# Side-chain swaps in a nanobody against a PqqD family protein

The target is a PqqD family protein from Actinomycetes, or possibly one domain of it: MYSLSKAITWNDVDDGAVILVHGTGEYLHIDSATCYAVQRLVNGSTLSQLIDELSKRYQEVTPEQLYSDYEDVLRILVGKGILEELQ

The starting binder is a nanobody of 119 residues: QVQLVESGGGLVQAGGSLRLSCAASGSIFGIIKAGWYRQAPGKQRELVATINSEGYIEYADSVKGRFTISRDNAKNTVYLQMNSLKPEDTAVYYCRHLLLEIGPFDSYWGQGTQVTVSS

Structure prediction before any mutation:
């Protein structure tokens, strides 16, 4: 389970979002699909549910590989202080 | 803009070795994972080996113990050492870079390099 950190500013843009991390001053751009993924996970979807949906739209890798890719994305977002893992 | 250029493919007899290289040009920021995938005719593209930004490595079961992925961050290059090659390793091998900014759906892929293993 995840929540958005309160120490960031999230700005939607045409191709995703630009995020300012307050403590470091870092700006990051993330793509639209990752924005959607974050929104779903913060609203209570599991990663498995999300990957089942996304793998219908992206078939260049297996659903298992897509799951692993998003695990790595989420780990980076937690490490940058954008997401917080609950519990 | 990033371009990936694979090299090192070719024809080799079973039991032989090849070393694939994937050089990235342009500015690269936020690499999460890089790796090698392969596709034989009529089959889906499959993972061969990946290495993430923390150094964690994953191999397909069919290549464990025979293939080794490595990277040289100073050269922005990822390598695949392929030993004990078998005819079933015949495929086009693609390099892939997953960057945070573009996400898994728009990750960079190389053009592919053919590996053919004859018996």
């Amino acid at each position: 389970m995840y929540s958005l950190s309160k120490a960031i500013t999230w700005n939607d843009v045409d191709d995703g979002a630009v995020i300012l991390v307050h403590g470091t001053g870092e700006y990051l751009h993330i793509d639209s699909a990752t924005c959607y993924a974050v929104q779903r996970l913060v609203n209570g979807s599991t990663l498995s549910q999300l990957i089942d949906e996304l793998s219908k739209r992206y078939q260049e890798v297996t659903p298992e590989q897509l799951y692993s890719d998003y695990e790595d994305v989420l780990r980076i977002l937690v490490g940058k202080g954008i997401l917080e893992e609950l519990q | 803009q990033v371009q990936l250029v694979e090299s090192g493919g070719g024809l080799v007899q079973a039991g032989g070795s090849l070393r694939l290289s994937c050089a990235a040009s342009g500015s690269i920021f936020g690499i999460i994972k890089a790796g090698w995938y392969r596709q034989a005719p009529g089959k889906q593209r499959e993972l061969v080996a990946t290495i993430n930004s923390e150094g964690y490595i994953e191999y397909a079961d069919s290549v464990k113990g025979r293939f080794t992925i490595s990277r040289d961050n100073a050269k922005n290059t990822v390598y695949l050492q392929m030993n004990s090659l078998k005819p079933e390793d015949t495929a086009v091998y693609y390099c892939r870079h997953l960057l945070l900014e573009i996400g898994p759906f728009d990750s960079y892929w190389g053009q592919g390099t053919q590996v053919t293993v004859s018996s």

Numbering is sequential along each chain and follows no antibody scheme. The site centres on a target helix carrying the acidic D69 and D72, followed by the nonpolar V73, I76 and L77 and the basic K80. A strand around H29 and a loop around Y58 lie beside it. All structures and outcomes here come from computation, and binding has not been measured. Each mutant is built on the running best, initially the starting nanobody, and compared with it.

## E101N/F105Y

In CDR3, E101 lies against target H29 and pairs its backbone with D31, while F105 rests on target A33, L54, Y58 and L66. Swapping both is predicted to be damaging, and no reliable pose emerges. The tyrosine hydroxyl may fit poorly in that largely nonpolar patch, although either swap could be responsible.

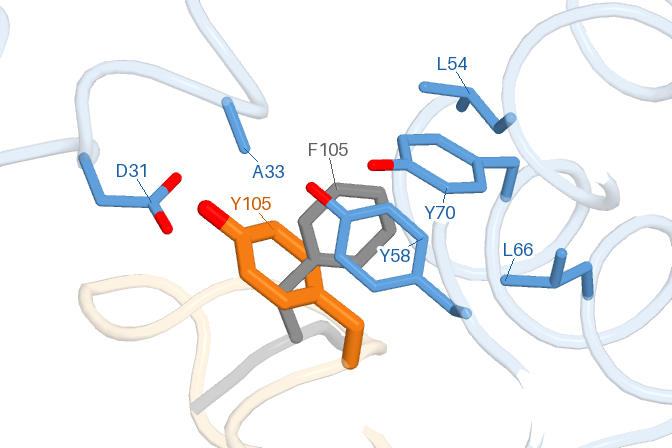
F105Y near target A33, L54, Y58 and L66, with the old side chain gray, the new one orange and target residues blue. These views use one predicted model apiece and draw its polar contacts as dashes; only those that persist from model to model count as bonds in the text.

## G30D/I102S

G30 in CDR1 has no steady partner, and I102 in CDR3 only grazes target D31. With these swaps the modelled interaction gets much stronger, and the mutant becomes the running best. D30 forms a salt bridge with target K80, despite the like charge of E26 nearby, while binder R45 loses its bridge to target E60. The new charge pair plausibly explains the gain, but I102S may contribute.

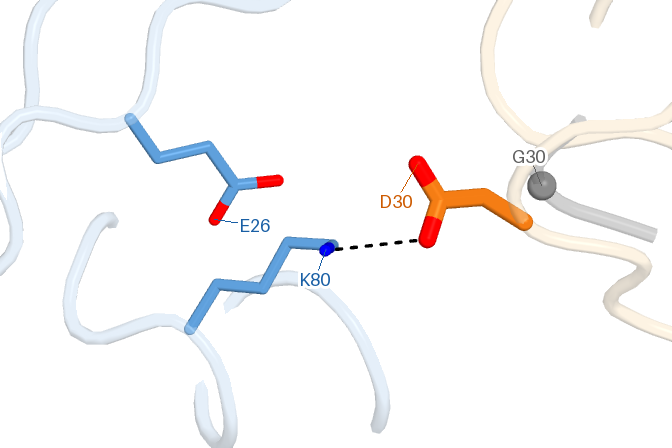
G30D with target E26 and K80.

## K33L/N52H

K33 in CDR1 forms salt bridges with target D69 and D72 and a hydrogen bond with S68. N52 in CDR2 also hydrogen-bonds to target D72. The mutant is far less likely to bind, by the model, and cannot be placed with confidence. Leucine offers the acidic pair neither charge nor a side-chain hydrogen bond, a likely cost, though the histidine's share is unknown.

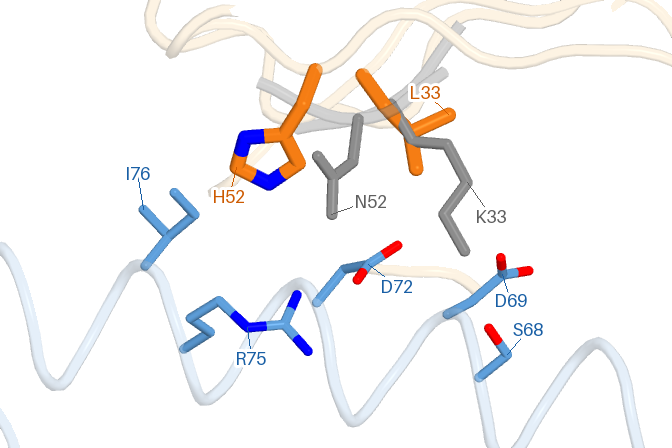
K33L/N52H with target S68, D69 and D72.

## I32L/E101Y/P104M

I32 in CDR1 sits against target D72, V73 and I76, and E101 now only skims the target strand. P104 in CDR3 contacts target L66, D69, Y70 and V73, with a backbone hydrogen bond to Y58. The combination is predicted to be severely damaging, leaving no dependable pose. Losing proline's compact, rigid ring may unsettle CDR3, but the three effects cannot be separated.

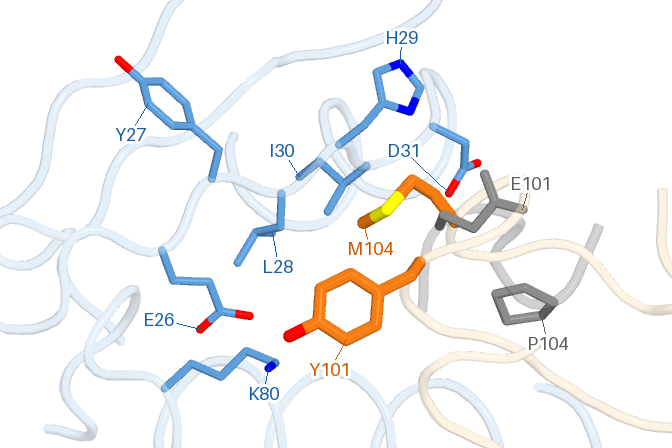
E101Y/P104M overlaid on the earlier pose, with target E26 to D31 and K80.

## S53R/E58R/R96K

In CDR2, S53 brushes target R75 and I76, and E58 has no stable contact. R96 in CDR3 forms a salt bridge with target D69. Here the modelled interaction gets much weaker. K96 keeps the bridge and the new arginines hardly reach the target, while binder P104 loses its contacts with target Y58 and V73. These modest changes do not clearly explain so large a loss.

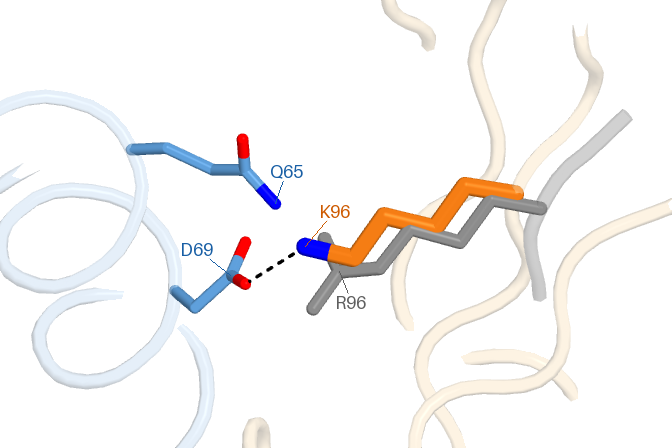
R96K with target Q65 and D69.

## K33R/N52R/G103I

K33 and N52 engage the target's acidic helix, and G103 in CDR3 makes a backbone hydrogen bond to target D31. By the model, this mutant is much less likely to bind. R33 keeps the salt bridges and I103 the backbone bond. R52 pairs with target D72 but approaches the positive R75. The links from binder D30 to target K80 and from binder P104 to target Y58 disappear, suggesting that added bulk disturbs the fit elsewhere.

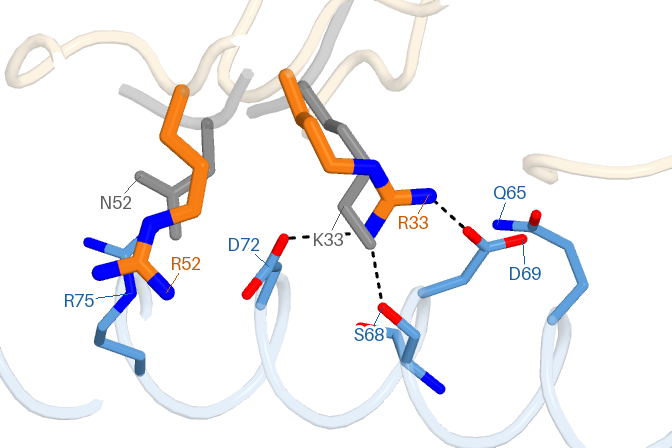
K33R/N52R with target S68, D69, D72 and R75.

## L100H

L100 in CDR3 nestles against target I76, L77 and K80. This single swap is predicted to be highly damaging. Histidine contacts target L28 instead, and binder G103, P104 and F105 each lose a contact. A polar ring probably suits this greasy surface poorly, with effects that spread along the loop.

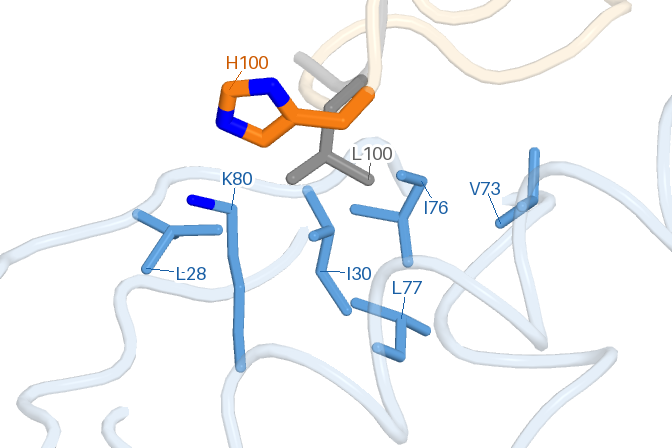
L100H with target L28, I76, L77 and K80.

## P104D

P104 lies on the target helix beside D69, Y70 and V73, and its backbone bonds to target Y58. With aspartate there, the modelled interaction gets far weaker and the pose becomes uncertain. The swap frees the backbone and would put a negative charge near target D69, and either could account for the loss.

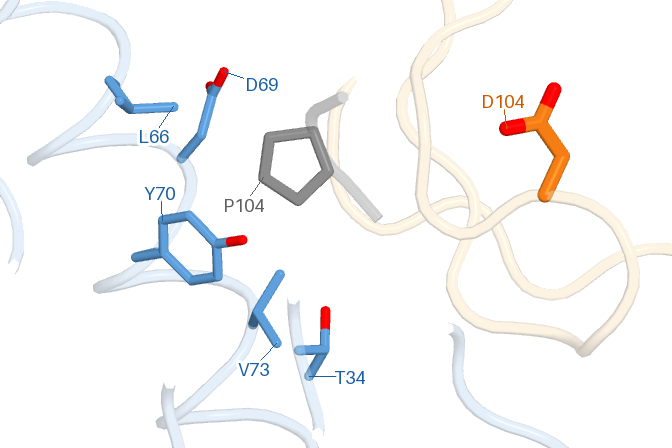
P104D overlaid on the earlier pose, with target L66, D69, Y70 and V73.

## I32V/E101T/F105G

I32 contacts target D72, V73 and I76, E101 skims the strand, and F105 covers the patch around target Y58. The swaps are predicted to be tolerated, with no clear gain, so the running best stays. V32 keeps the same partners, T101 pairs its backbone with target D31, and G105 only grazes target Y58. Binder G103 and P104 lose their backbone bonds. The aromatic ring appears dispensable in this combination.

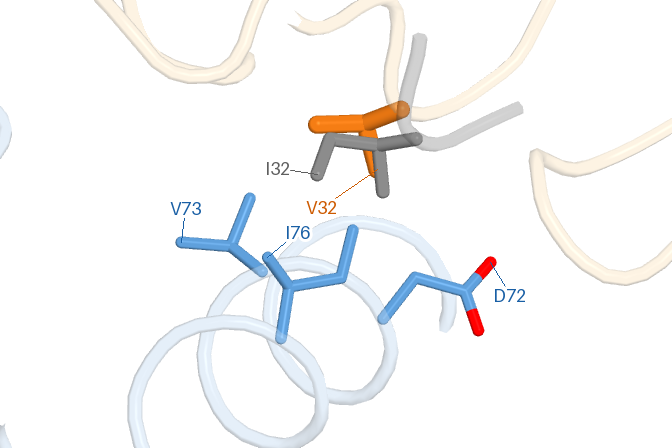
I32V with target D72, V73 and I76.

## I32V

I32, still against target D72, V73 and I76, is now shortened on its own. The swap is predicted to be advantageous and is carried forward. Valine retains those partners, while binder L100 gains target L28 and binder P104 loses target V73. The smaller side chain may let the loops settle better. The result also suggests that E101T/F105G offsets this benefit in the previous mutant.

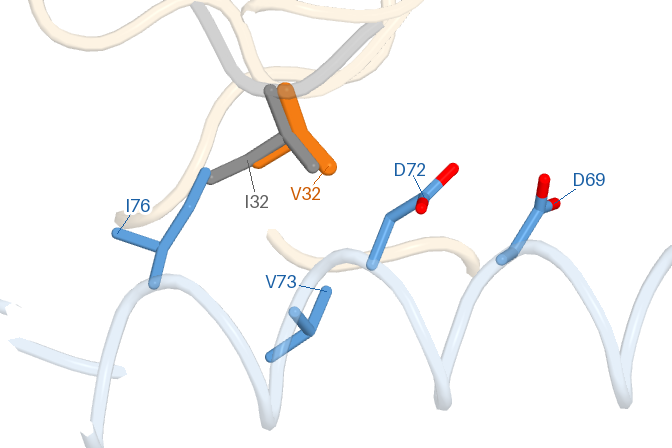
I32V with target D69, D72, V73 and I76.

## T50I/G103P/F105V

T50 in CDR2 has no steady partner, G103 now lightly touches target D31 and T34, and F105 occupies its nonpolar patch. The model makes this mutant far less likely to bind. I50 stays out of contact, P103 meets target D31 and A33, and V105 keeps only target Y58. Binder Y37, L47 and N52 lose contacts, perhaps because a reshaped CDR3 tilts the nanobody.

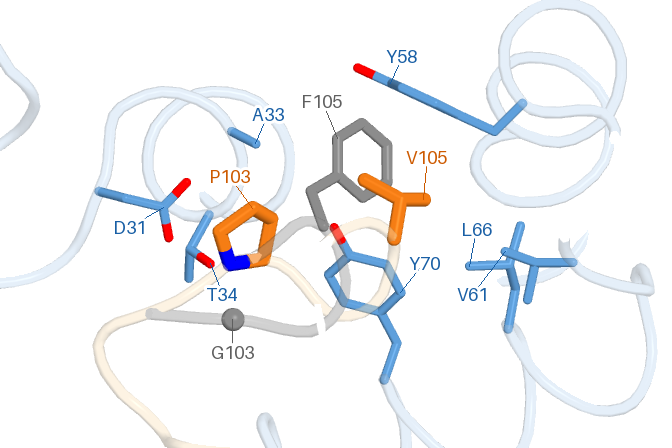
G103P/F105V with target D31, A33, T34 and Y58.

## A34V/F105P/D106G

A34 in CDR1 makes no lasting contact. In CDR3, F105 touches target A33, L54, Y58 and L66, and D106 lies near the like-charged target D31. The modelled interaction gets stronger, and all three swaps enter the running best. P105 retains target A33 and Y58, V34 and G106 have no steady partners, and binder P104 regains target V73. Relief of charge repulsion and a better loop shape are both plausible, but neither is isolated.

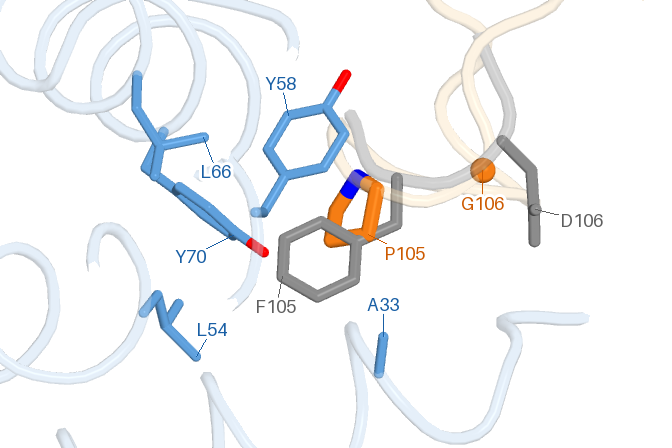
F105P/D106G with target A33, L54, Y58 and L66.

## K33N/S102D

K33 holds target S68, D69 and D72, while S102 brushes target D31 and T34. Changing both is predicted to be very damaging, and no convincing pose remains. The swaps remove a positive charge and add a negative one opposite acidic target residues, so both probably work against the site's electrostatics.

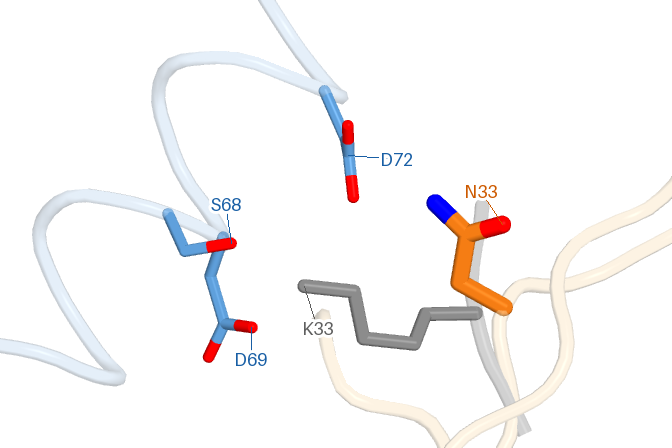
K33N overlaid on the earlier pose, with target S68, D69 and D72.

## L98V

L98 in CDR3 leans on target D69. The mutant is about as likely to bind as the running best, by the model, and is not kept. Valine scarcely reaches D69, but binder N52 and P105 gain packing against target D72 and Y70, respectively, which may compensate.

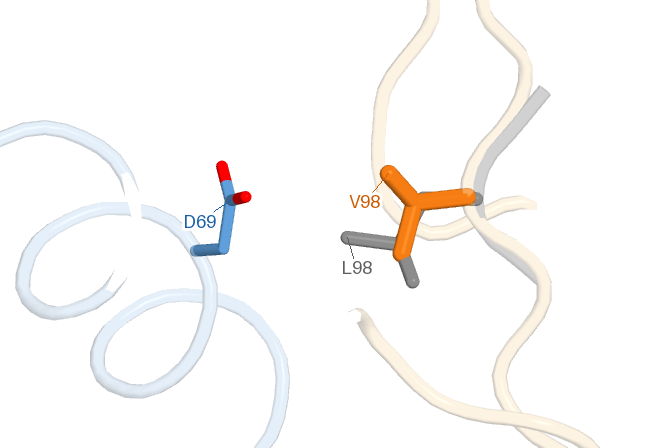
L98V with target D69.

## V32N/S53G/L98F

V32 rests on target D72, V73 and I76, S53 grazes target R75 and I76, and L98 touches target D69. The modelled interaction weakens sharply, with no trustworthy pose. Asparagine may be too polar for the V73 and I76 surface, and phenylalanine may crowd the helix, though no single swap can be blamed.

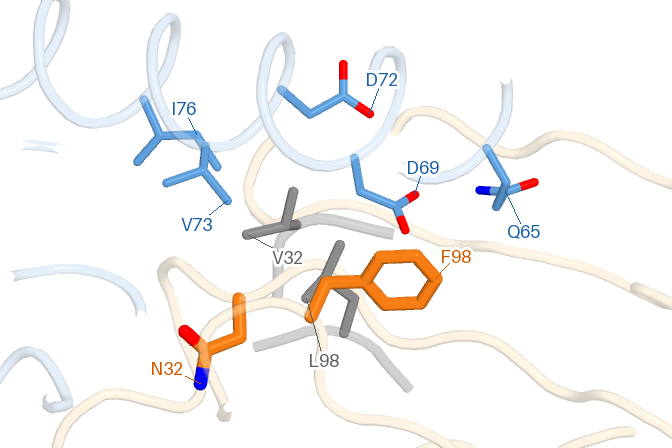
V32N/L98F with target D69, D72, V73 and I76.

## E101P/S102G/P105E

E101 now hydrogen-bonds to target H29 and the backbone of D31. S102 brushes target D31 and T34, and P105 sits on target A33 and Y58. These swaps are predicted to be strongly damaging. The nanobody adopts a different pose, with P101 against target D31 and neither G102 nor E105 in steady contact. Proline's lack of a backbone NH may disrupt strand pairing, and glutamate probably suits the nonpolar patch poorly.

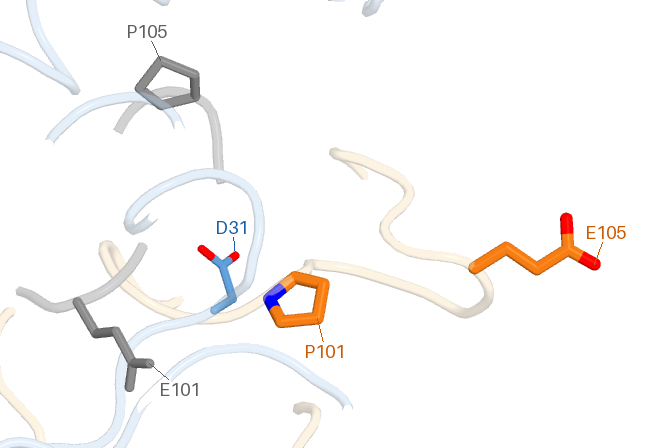
E101P/P105E with target D31, the earlier binder overlaid on the mutant's pose.

## S53H/R96N/L100D

S53 lies at the edge of target R75 and I76, R96 pairs with target D69, and L100 contacts target L28, I76, L77 and K80. Binding is far less likely, by the model, which settles on no clear pose. Removing a salt bridge while placing a charge on a mostly nonpolar surface is the probable cause.

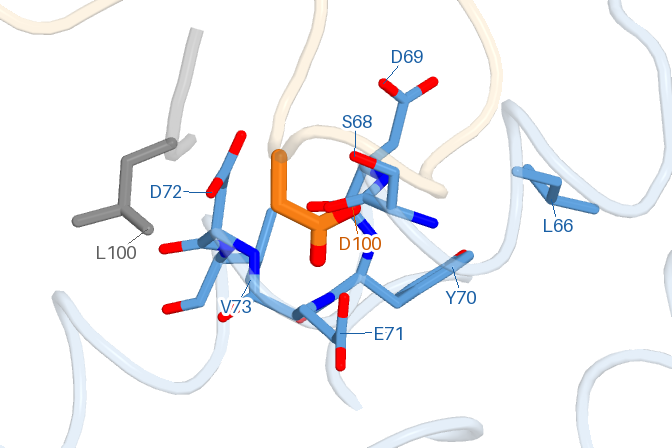
L100D overlaid on the earlier pose, with target D69, Y70, D72 and V73.

## The resulting design and what the target favors

The overall best carries G30D/I32V/A34V/I102S/F105P/D106G: QVQLVESGGGLVQAGGSLRLSCAASGSIFDIVKVGWYRQAPGKQRELVATINSEGYIEYADSVKGRFTISRDNAKNTVYLQMNSLKPEDTAVYYCRHLLLESGPPGSYWGQGTQVTVSS

By the model, it is far more likely to bind than the starting nanobody, and its interface is predicted with confidence.

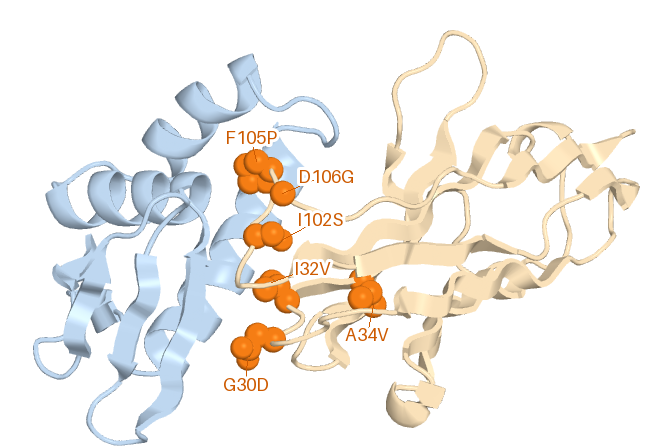
The final complex, with the target pale blue, the binder pale orange and side chains that differ from the start as orange spheres.

The predictions favor a binder that matches the charges along the target helix. Binder K33, R96 and N52 serve the acidic target D69 and D72, while binder D30 and E54 form salt bridges with target K80 and R75, respectively.

They also favor compact nonpolar packing: valine at binder position 32 against target V73 and I76, leucine at 100 against target L28, I76 and L77, and proline at 104 against target Y70 and V73. Binder E101 pairs with the target strand, and framework Y37, L47 and W109 cover target E60, V61 and Q65. Binder position 98 accepts leucine or valine, and 105 needs no aromatic ring, with proline serving alongside V34 and G106.

The clearest things to avoid are histidine at 100 and aspartate at 104, each predicted to be highly damaging alone. Combined swaps also argue, less directly, against removing the charge at 33, making 32 polar or adding acid near target D31. Keeping a charge is no guarantee either, since the mutants containing K33R or R96K retain those salt bridges yet are predicted to bind far more weakly.